Target: DUF2726 domain-containing protein, from Aeromonas (the sequence may be one domain of it).

Target sequence: MVFGMKNNNKKSAYISSVPLNPLEMVFLNWIFESVPGRVVFPKIKLTDFVKQNQAAGGIVGPARAKLNSFLFLEECCVDFLICDSSFNPICAIDLVGNKDGRSKTHERRKARALIEAGIRHAIIDPRGNPEEKKGLIRNFSK

Starting binder, an 82-residue minibinder and the first current lead: SLEILEAGVDLSNPEDIEKVLQLLVEQGVVDPEGDANIFKFALEASERGDVEEVMYLLKVLLDVDDEEGVAEIIRRVKAAAQ

Predicted starting complex, target first:
Amino acid sequence: MVFGMKNNNKKSAYISSVPLNPLEMVFLNWIFESVPGRVVFPKIKLTDFVKQNQAAGGIVGPARAKLNSFLFLEECCVDFLICDSSFNPICAIDLVGNKDGRSKTHERRKARALIEAGIRHAIIDPRGNPEEKKGLIRNFSK
Amino acid sequence: SLEILEAGVDLSNPEDIEKVLQLLVEQGVVDPEGDANIFKFALEASERGDVEEVMYLLKVLLDVDDEEGVAEIIRRVKAAAQ
Repeated sequence: MVFGMKNNNKKSAYISSVPLNPLEMVFLNWIFESVPGRVVFPKIKLTDFVKQNQAAGGIVGPARAKLNSFLFLEECCVDFLICDSSFNPICAIDLVGNKDGRSKTHERRKARALIEAGIRHAIIDPRGNPEEKKGLIRNFSK
Repeated sequence: SLEILEAGVDLSNPEDIEKVLQLLVEQGVVDPEGDANIFKFALEASERGDVEEVMYLLKVLLDVDDEEGVAEIIRRVKAAAQ
């Protein structure tokens, strides 16, 4: 593509799409309204902000156990991560319905990893009274 | 939360939560160092009266799916402490 020329190919192999579903977009706007001084990252992987604690030993020999724990974190994401102005994580939020395909055990293990890292975790239903949901966002972002 | 009240715990009462957490430690069910952040968050939530958050944190701490599982473990540790 030459810069300054519009691509008029109606049969392009790739098209853009909105990166969030409608409820996620509404909820992101509620975060902006509720906690305007915070930084937010939608759809972020746990490995981007959670690491295994090297001092939390016990696994002296088996590299496989370390690999399995890392692979679990690689499978995990949160719908929103809210950070302070220095980018330190404060809380992670998952929306009801976005994780229905995951087992309860998987979701508890994810929640435990977040909480052990000092990050609050909430599962919030985005449907219903918006002011109630904004109140939850403010509570968990404290 | 009815099942938890029948197990003798008021989730909105921080003293009840603190006692339960201490019993879990004494009975070897939880690790006070490894679970320190869960303990902190559960006590803070209880002080705010956020009973849904306290129940959520207890489910994560005890690795159970529902209130009945939490209540059952609490009943067992209370019985073992007598």

Every structure and every outcome on this page is a computer prediction; no binding has been measured in the lab.

## Trial 1: K59N and V64P

Swapping K59N and V64P together brings no real change in predicted affinity, and the current lead stays as it is. K59 is on helix 4 of the binder and V64 in the loop just after it, both only grazing the target's R108. N59 does no more than K59 did, while P64 rests more firmly against R108. Elsewhere, the backbone H-bonds from the binder's V60 and L61 to the target's R112 disappear. Those losses may offset the new contact, though the pair cannot be separated here.

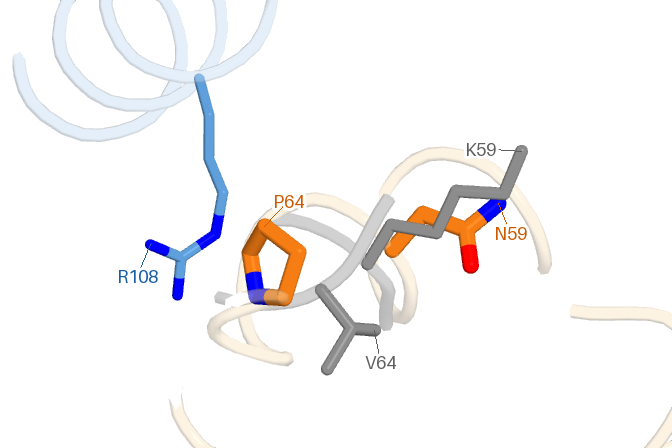
Close-up of K59N and V64P, with the old side chains in gray, the new ones in orange and the target's R108 in blue. In every panel, a dashed line is a polar contact in that particular model; the discussion ignores those that don't recur across predictions.

## Trial 2: I4M

I4M leaves the prediction about level, so the current lead is kept. Position 4 is on helix 1 of the binder, and neither I4 nor M4 makes a lasting contact with the target. One hydrophobic side chain replaces another away from the interface, which fits the flat result.

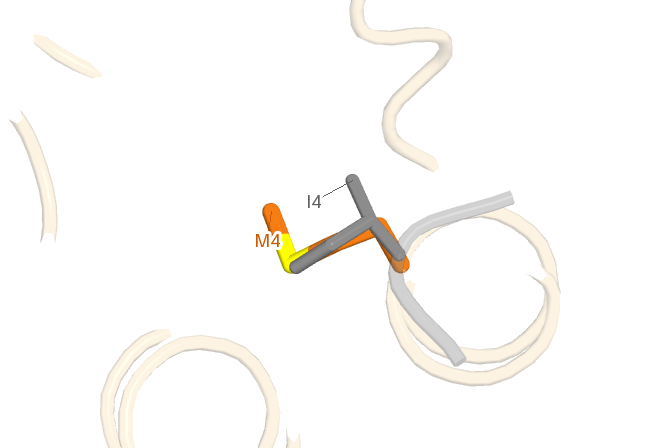
Close-up of I4M, where no target residue is close enough to be drawn.

## Trial 3: V60Y

With V60Y the design is far less likely to bind, by the model, and the swap is dropped. V60 is on helix 4, where its small hydrophobic side chain lies against A111 and R112 of the target and its backbone H-bonds to R112. For Y60 the model settles on no reliable placement, so its new contacts can't be read. A likely reason is size: tyrosine is much bulkier than valine, and this spot may lack room for it.

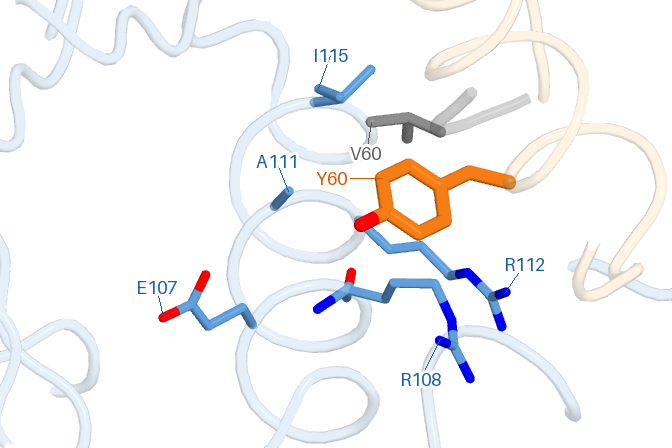
Close-up of V60Y beside the target's E107, R108, A111, R112 and I115.

## Trial 4: L57R

L57R causes a large predicted loss, and the current lead carries on unchanged. L57, also on helix 4, sits against the target's I115, one hydrophobic side chain on another. R57 puts a positive charge there, and the model can't place the variant with any certainty. The probable problem is polarity, since an arginine gives up the greasy contact and I115 offers its charge nothing in return.

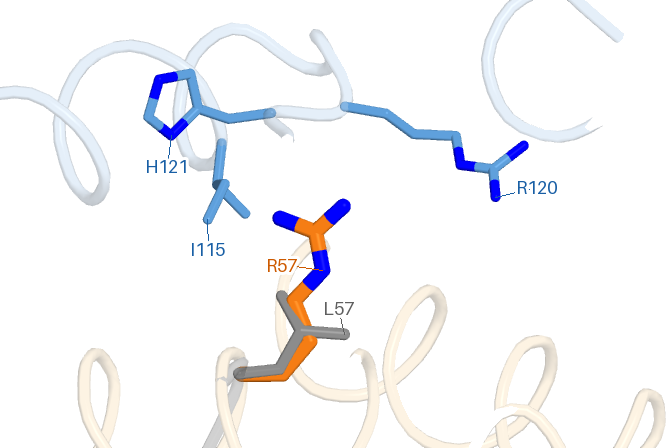
Close-up of L57R, the variant laid onto the earlier design's pose, with the target's I115, R120 and H121.

## Trial 5: Y56M

Y56M lowers predicted affinity, a plain loss, and is not kept. On helix 4, Y56 H-bonds to the target's H121 and also lies against H121 and I123. M56 turns to I115 instead and has none of those contacts. The binder's V60 shifts too, trading A111 for I115. Methionine has neither the aromatic ring nor the hydroxyl of tyrosine, which probably explains why the H121 contacts go.

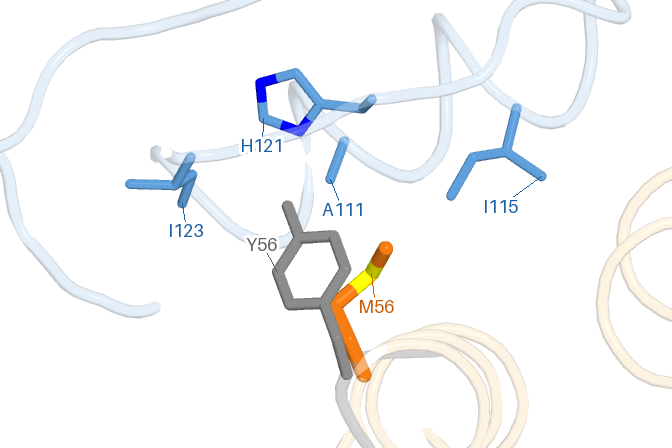
Close-up of Y56M beside the target's A111, I115, H121 and I123.

## Trial 6: R48I and D65F

R48I and D65F, made together, leave the binder less likely to bind, by the model, so neither goes forward. R48, on helix 3, H-bonds to the target's N139, although it also sits near the like-charged R120. D65, in the loop after helix 4, forms a salt bridge with R108 and touches K104. The model gives no trustworthy pose for the variant. Both swaps replace a charged side chain with a hydrophobic one, and losing D65's negative charge beside two basic residues could well hurt, but the trial can't say which swap matters more.

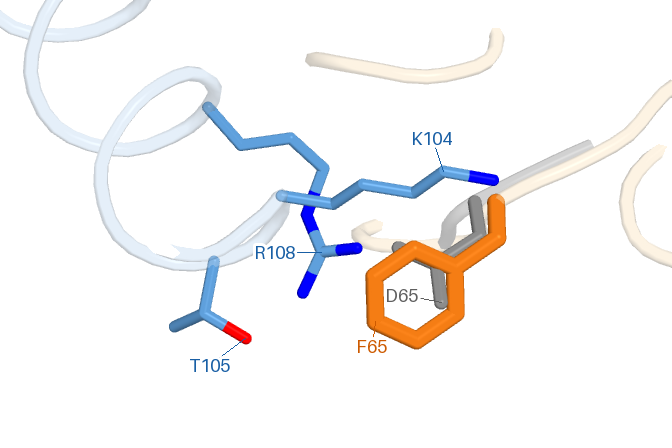
Close-up of D65F beside the target's K104, T105 and R108.

## Trial 7: K59I

K59I gives a predicted gain and becomes the current lead. The side chain itself hardly changes its role: I59, like K59, only brushes the target's R108. Nearby, the backbone of the binder's V64 picks up an H-bond to R108, while D65 no longer touches K104. Removing a positive charge near R108 may help, yet K59N removed it too, alongside V64P, without a gain. The contacts leave much of this result unexplained.

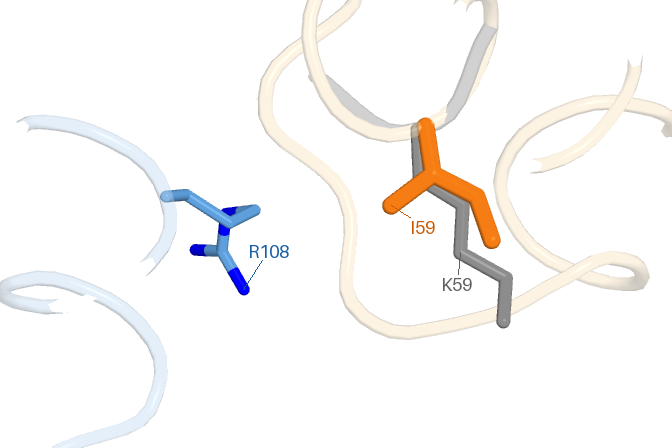
Close-up of K59I beside the target's R108.

## Trial 8: R48N

A large predicted loss follows R48N, and the lead with I59 stays in place. In that lead, R48 on helix 3 is close to the target's R120, which carries the same charge. N48 removes that clash of charges and lightly meets N139, so on contacts alone the swap might look harmless. The prediction says otherwise, and the listed contacts don't explain why. Arginine's greater length and charge may serve this edge of the interface in a way they don't show.

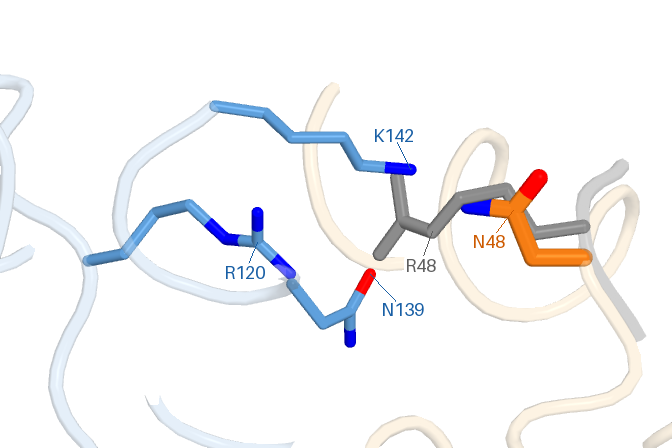
Close-up of R48N beside the target's R120, N139 and K142.

## Trial 9: V60I

V60I makes the binder more likely to bind, by the model, and is carried forward on top of I59. V60 touches the target's A111 and R112. I60 keeps both, adds R108 and I115, and holds on to the backbone H-bond to R112. Isoleucine is only slightly larger than valine and just as hydrophobic, so the likely benefit is a fuller contact with no change in character.

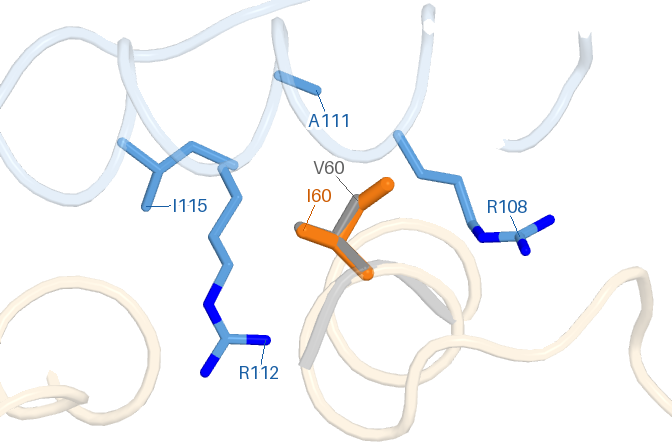
Close-up of V60I beside the target's R108, A111, R112 and I115.

## Trial 10: F41Y and D50S

Together, F41Y and D50S send predicted affinity down sharply, and the current lead is untouched. F41, on helix 3, lies against the target's I115, G118, I119 and R120. Y41 keeps I115 and R120 and gains an H-bond to the backbone of G118, but loses its contact with I119. D50, in the loop before helix 4, H-bonds to N139, and S50 has no dependable contact at all. A polar hydroxyl among hydrophobic neighbours and a lost H-bond are both plausible causes, and nothing here separates them.

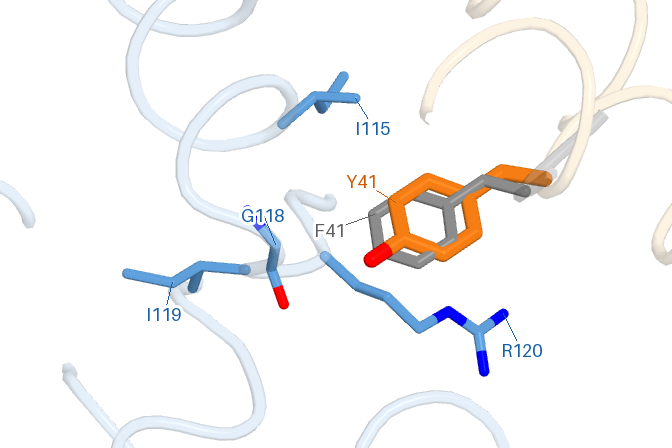
Close-up of F41Y beside the target's I115, G118, I119 and R120.

## Trial 11: Y56H

Y56H makes binding far less likely, by the model, and the current lead holds. H56 still H-bonds to the target's H121 and still rests on I123, so much of what Y56 did survives. What goes is the tyrosine's packing against H121, along with the contact between the binder's I60 and R108. Histidine's smaller ring probably covers less of this surface. Y56M lost the H121 packing as well, though its predicted loss was milder, so this contact is not the whole story.

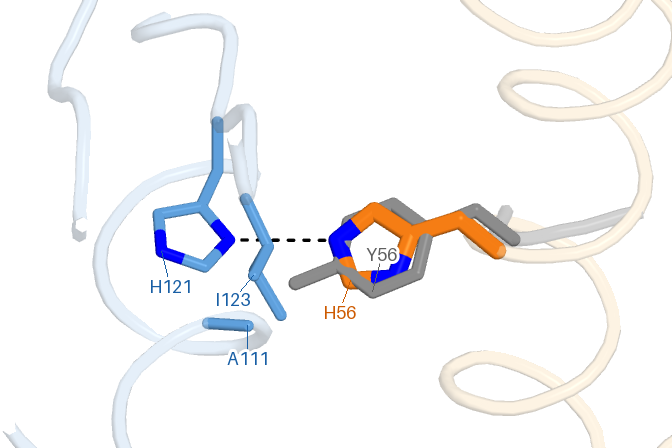
Close-up of Y56H beside the target's A111, H121 and I123.

## Trial 12: E53T

For E53T the model predicts a loss, plain but not extreme, and the swap is set aside. E53, on helix 4, makes a salt bridge with the target's R120 and leans on F140. T53 keeps F140 but, being uncharged, cannot pair with R120. The binder's E44 takes up a salt bridge with R120 instead, while D50 loses its H-bond to N139. The substitute bridge apparently doesn't make up for what is lost.

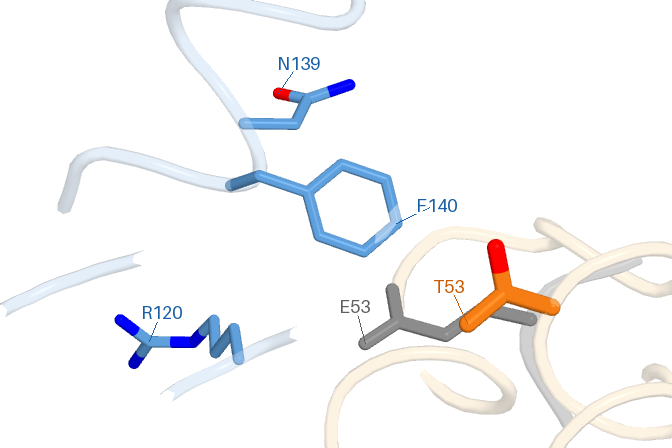
Close-up of E53T beside the target's R120, N139 and F140.

## Trial 13: V51T

V51T has next to no predicted effect, and the current lead remains. Position 51 is on helix 4, and neither V51 nor T51 makes a lasting contact with the target. The binder's R48 does gain an H-bond to N139, but that brings no clear benefit. Two side chains of similar size, both off the interface, would be expected to behave much alike.

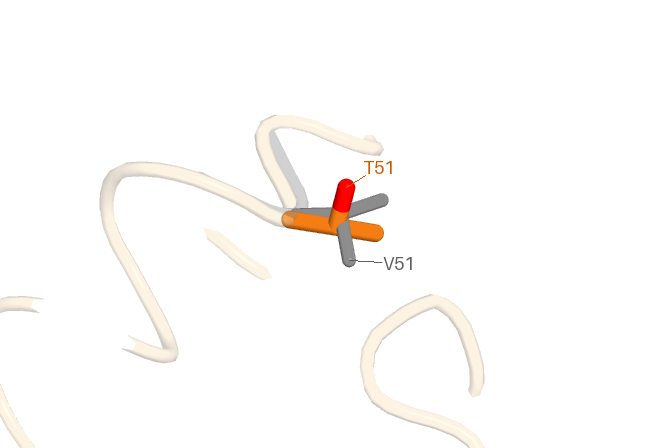
Close-up of V51T, where no target residue is close enough to be drawn.

## Trial 14: I60M and D65Y

The pair I60M and D65Y brings a large predicted loss, so the lead keeps I60 and D65. I60 covers the target's R108, A111, R112 and I115, and D65 bridges to R108 while touching K104. The model offers no dependable pose for the variant. Y65 has no negative charge to set against R108, a likely cost, but the swaps came together and M60's share is unknown.

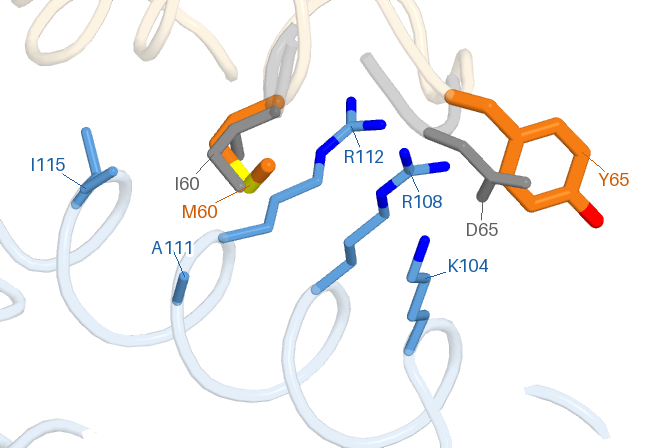
Close-up of I60M and D65Y beside the target's K104, R108, A111, R112 and I115.

## Trial 15: E53P

E53P drops predicted affinity a long way, and E53 stays. P53 loses the salt bridge with the target's R120 and only skims F140. As with E53T, the binder's E44 bridges to R120 in its place and D50 loses its H-bond to N139. This loss is larger than threonine's, perhaps because proline also tends to disrupt a helix.

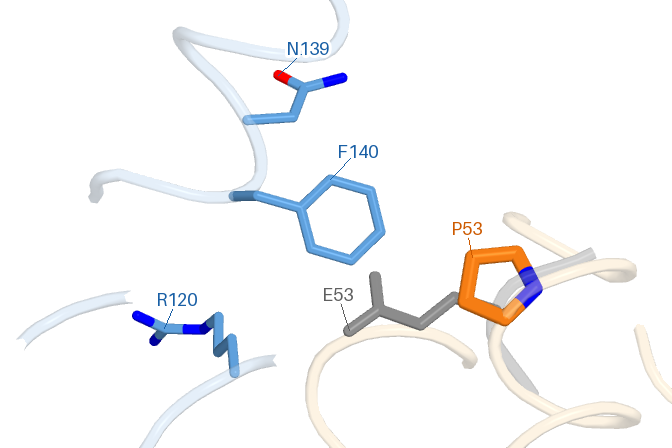
Close-up of E53P beside the target's R120, N139 and F140.

## Trial 16: I60W

I60W is another large predicted loss, and I60 is retained. The isoleucine touches R108, A111, R112 and I115 of the target, whereas W60 gets no pose the model can stand behind. Tryptophan is hydrophobic too, so size is the likelier fault, in line with V60Y at the same position.

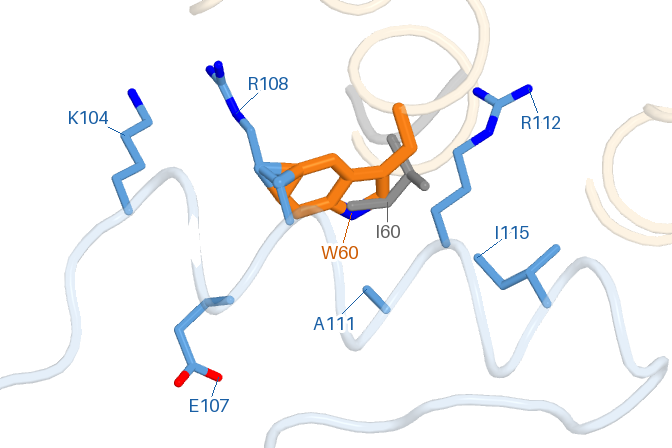
Close-up of I60W beside the target's K104, E107, R108, A111, R112 and I115.

## Trial 17: E18Q and I38F

E18Q and I38F together yield a large predicted gain and become part of the current lead. Position 18, on helix 2, has no lasting contact with the target before or after. I38, on helix 3, lies against R112 and I115, and F38 meets the same two residues. The binder's N37 adds a contact with G118, while I60 gives up its backbone H-bond to R112. Phenylalanine's larger aromatic surface may strengthen the contact at 38, but E18Q was never tried alone, so the credit stays shared.

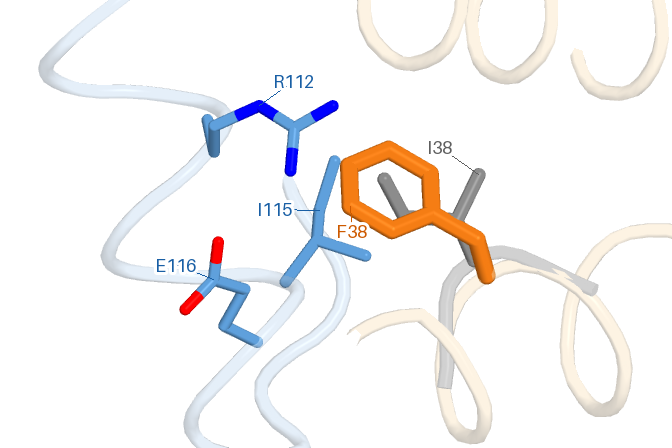
Close-up of I38F beside the target's R112, I115 and E116.

## Trial 18: I59V

I59V makes no real difference to the prediction, and I59 is kept. Both side chains only brush the target's R108. They are also close in size and equally hydrophobic, which fits the even result.

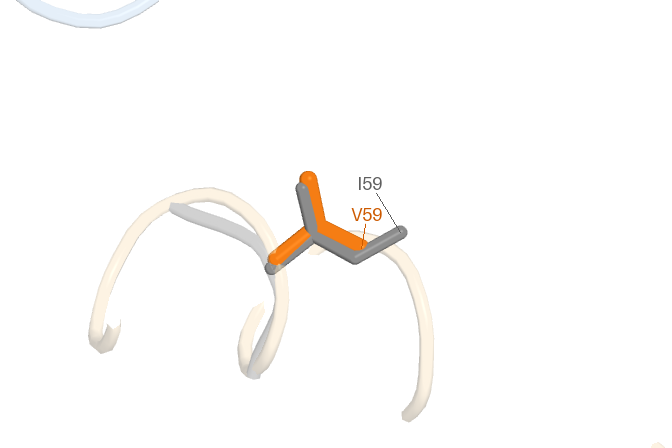
Close-up of I59V, where no target residue is close enough to be drawn.

## What this target wants from a binder

The final lead carries E18Q, I38F, K59I and V60I, and the model rates it far more likely to bind than the starting design.

Final binder: SLEILEAGVDLSNPEDIQKVLQLLVEQGVVDPEGDANFFKFALEASERGDVEEVMYLLIILLDVDDEEGVAEIIRRVKAAAQ

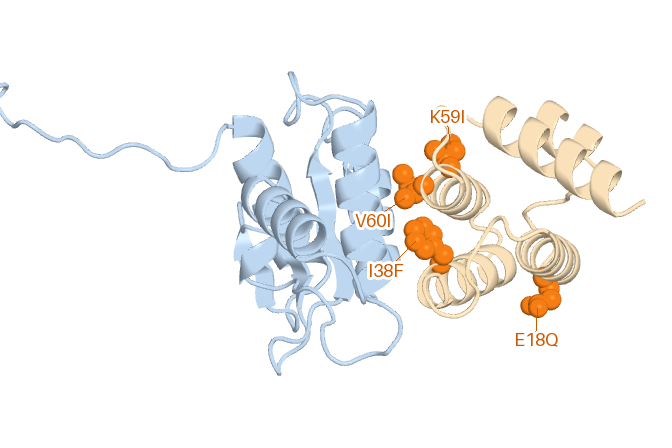
The whole final complex, with the target in pale blue, the binder in pale orange and the side chains that differ from the start as orange spheres.

The predictions favor a hydrophobic centre built from the binder's F38, F41, L57 and I60, set around the target's I115 and the neighbouring A111 and R112. Position 60 wants a medium-sized hydrophobic side chain: isoleucine beats valine, while tyrosine and tryptophan fail badly. Methionine failed there too, but only alongside D65Y. Position 57 should not carry a positive charge. Phenylalanine looks good at 38, with the credit shared with E18Q, and F41 is best left alone, though its tyrosine variant was tested only with D50S.

Around that centre, the target shows a basic rim of R108, R112 and R120, which calls for acidic partners. E53 is the best supported, since both replacements lose its bridge to R120 and predicted affinity with it. D35, D63 and D65 also form salt bridges in the final model. D65 was changed only in pairs, both of which lost, and D35 and D63 were never varied.

Y56 should stay a tyrosine, as methionine and histidine both do worse beside H121 and I123. R48 also seems worth keeping despite its like-charged neighbour R120, for reasons the contacts don't make clear. At 59, on the edge, isoleucine and valine serve equally well. Above all, the predictions advise against oversized side chains at 60, charge at 57 and proline at 53.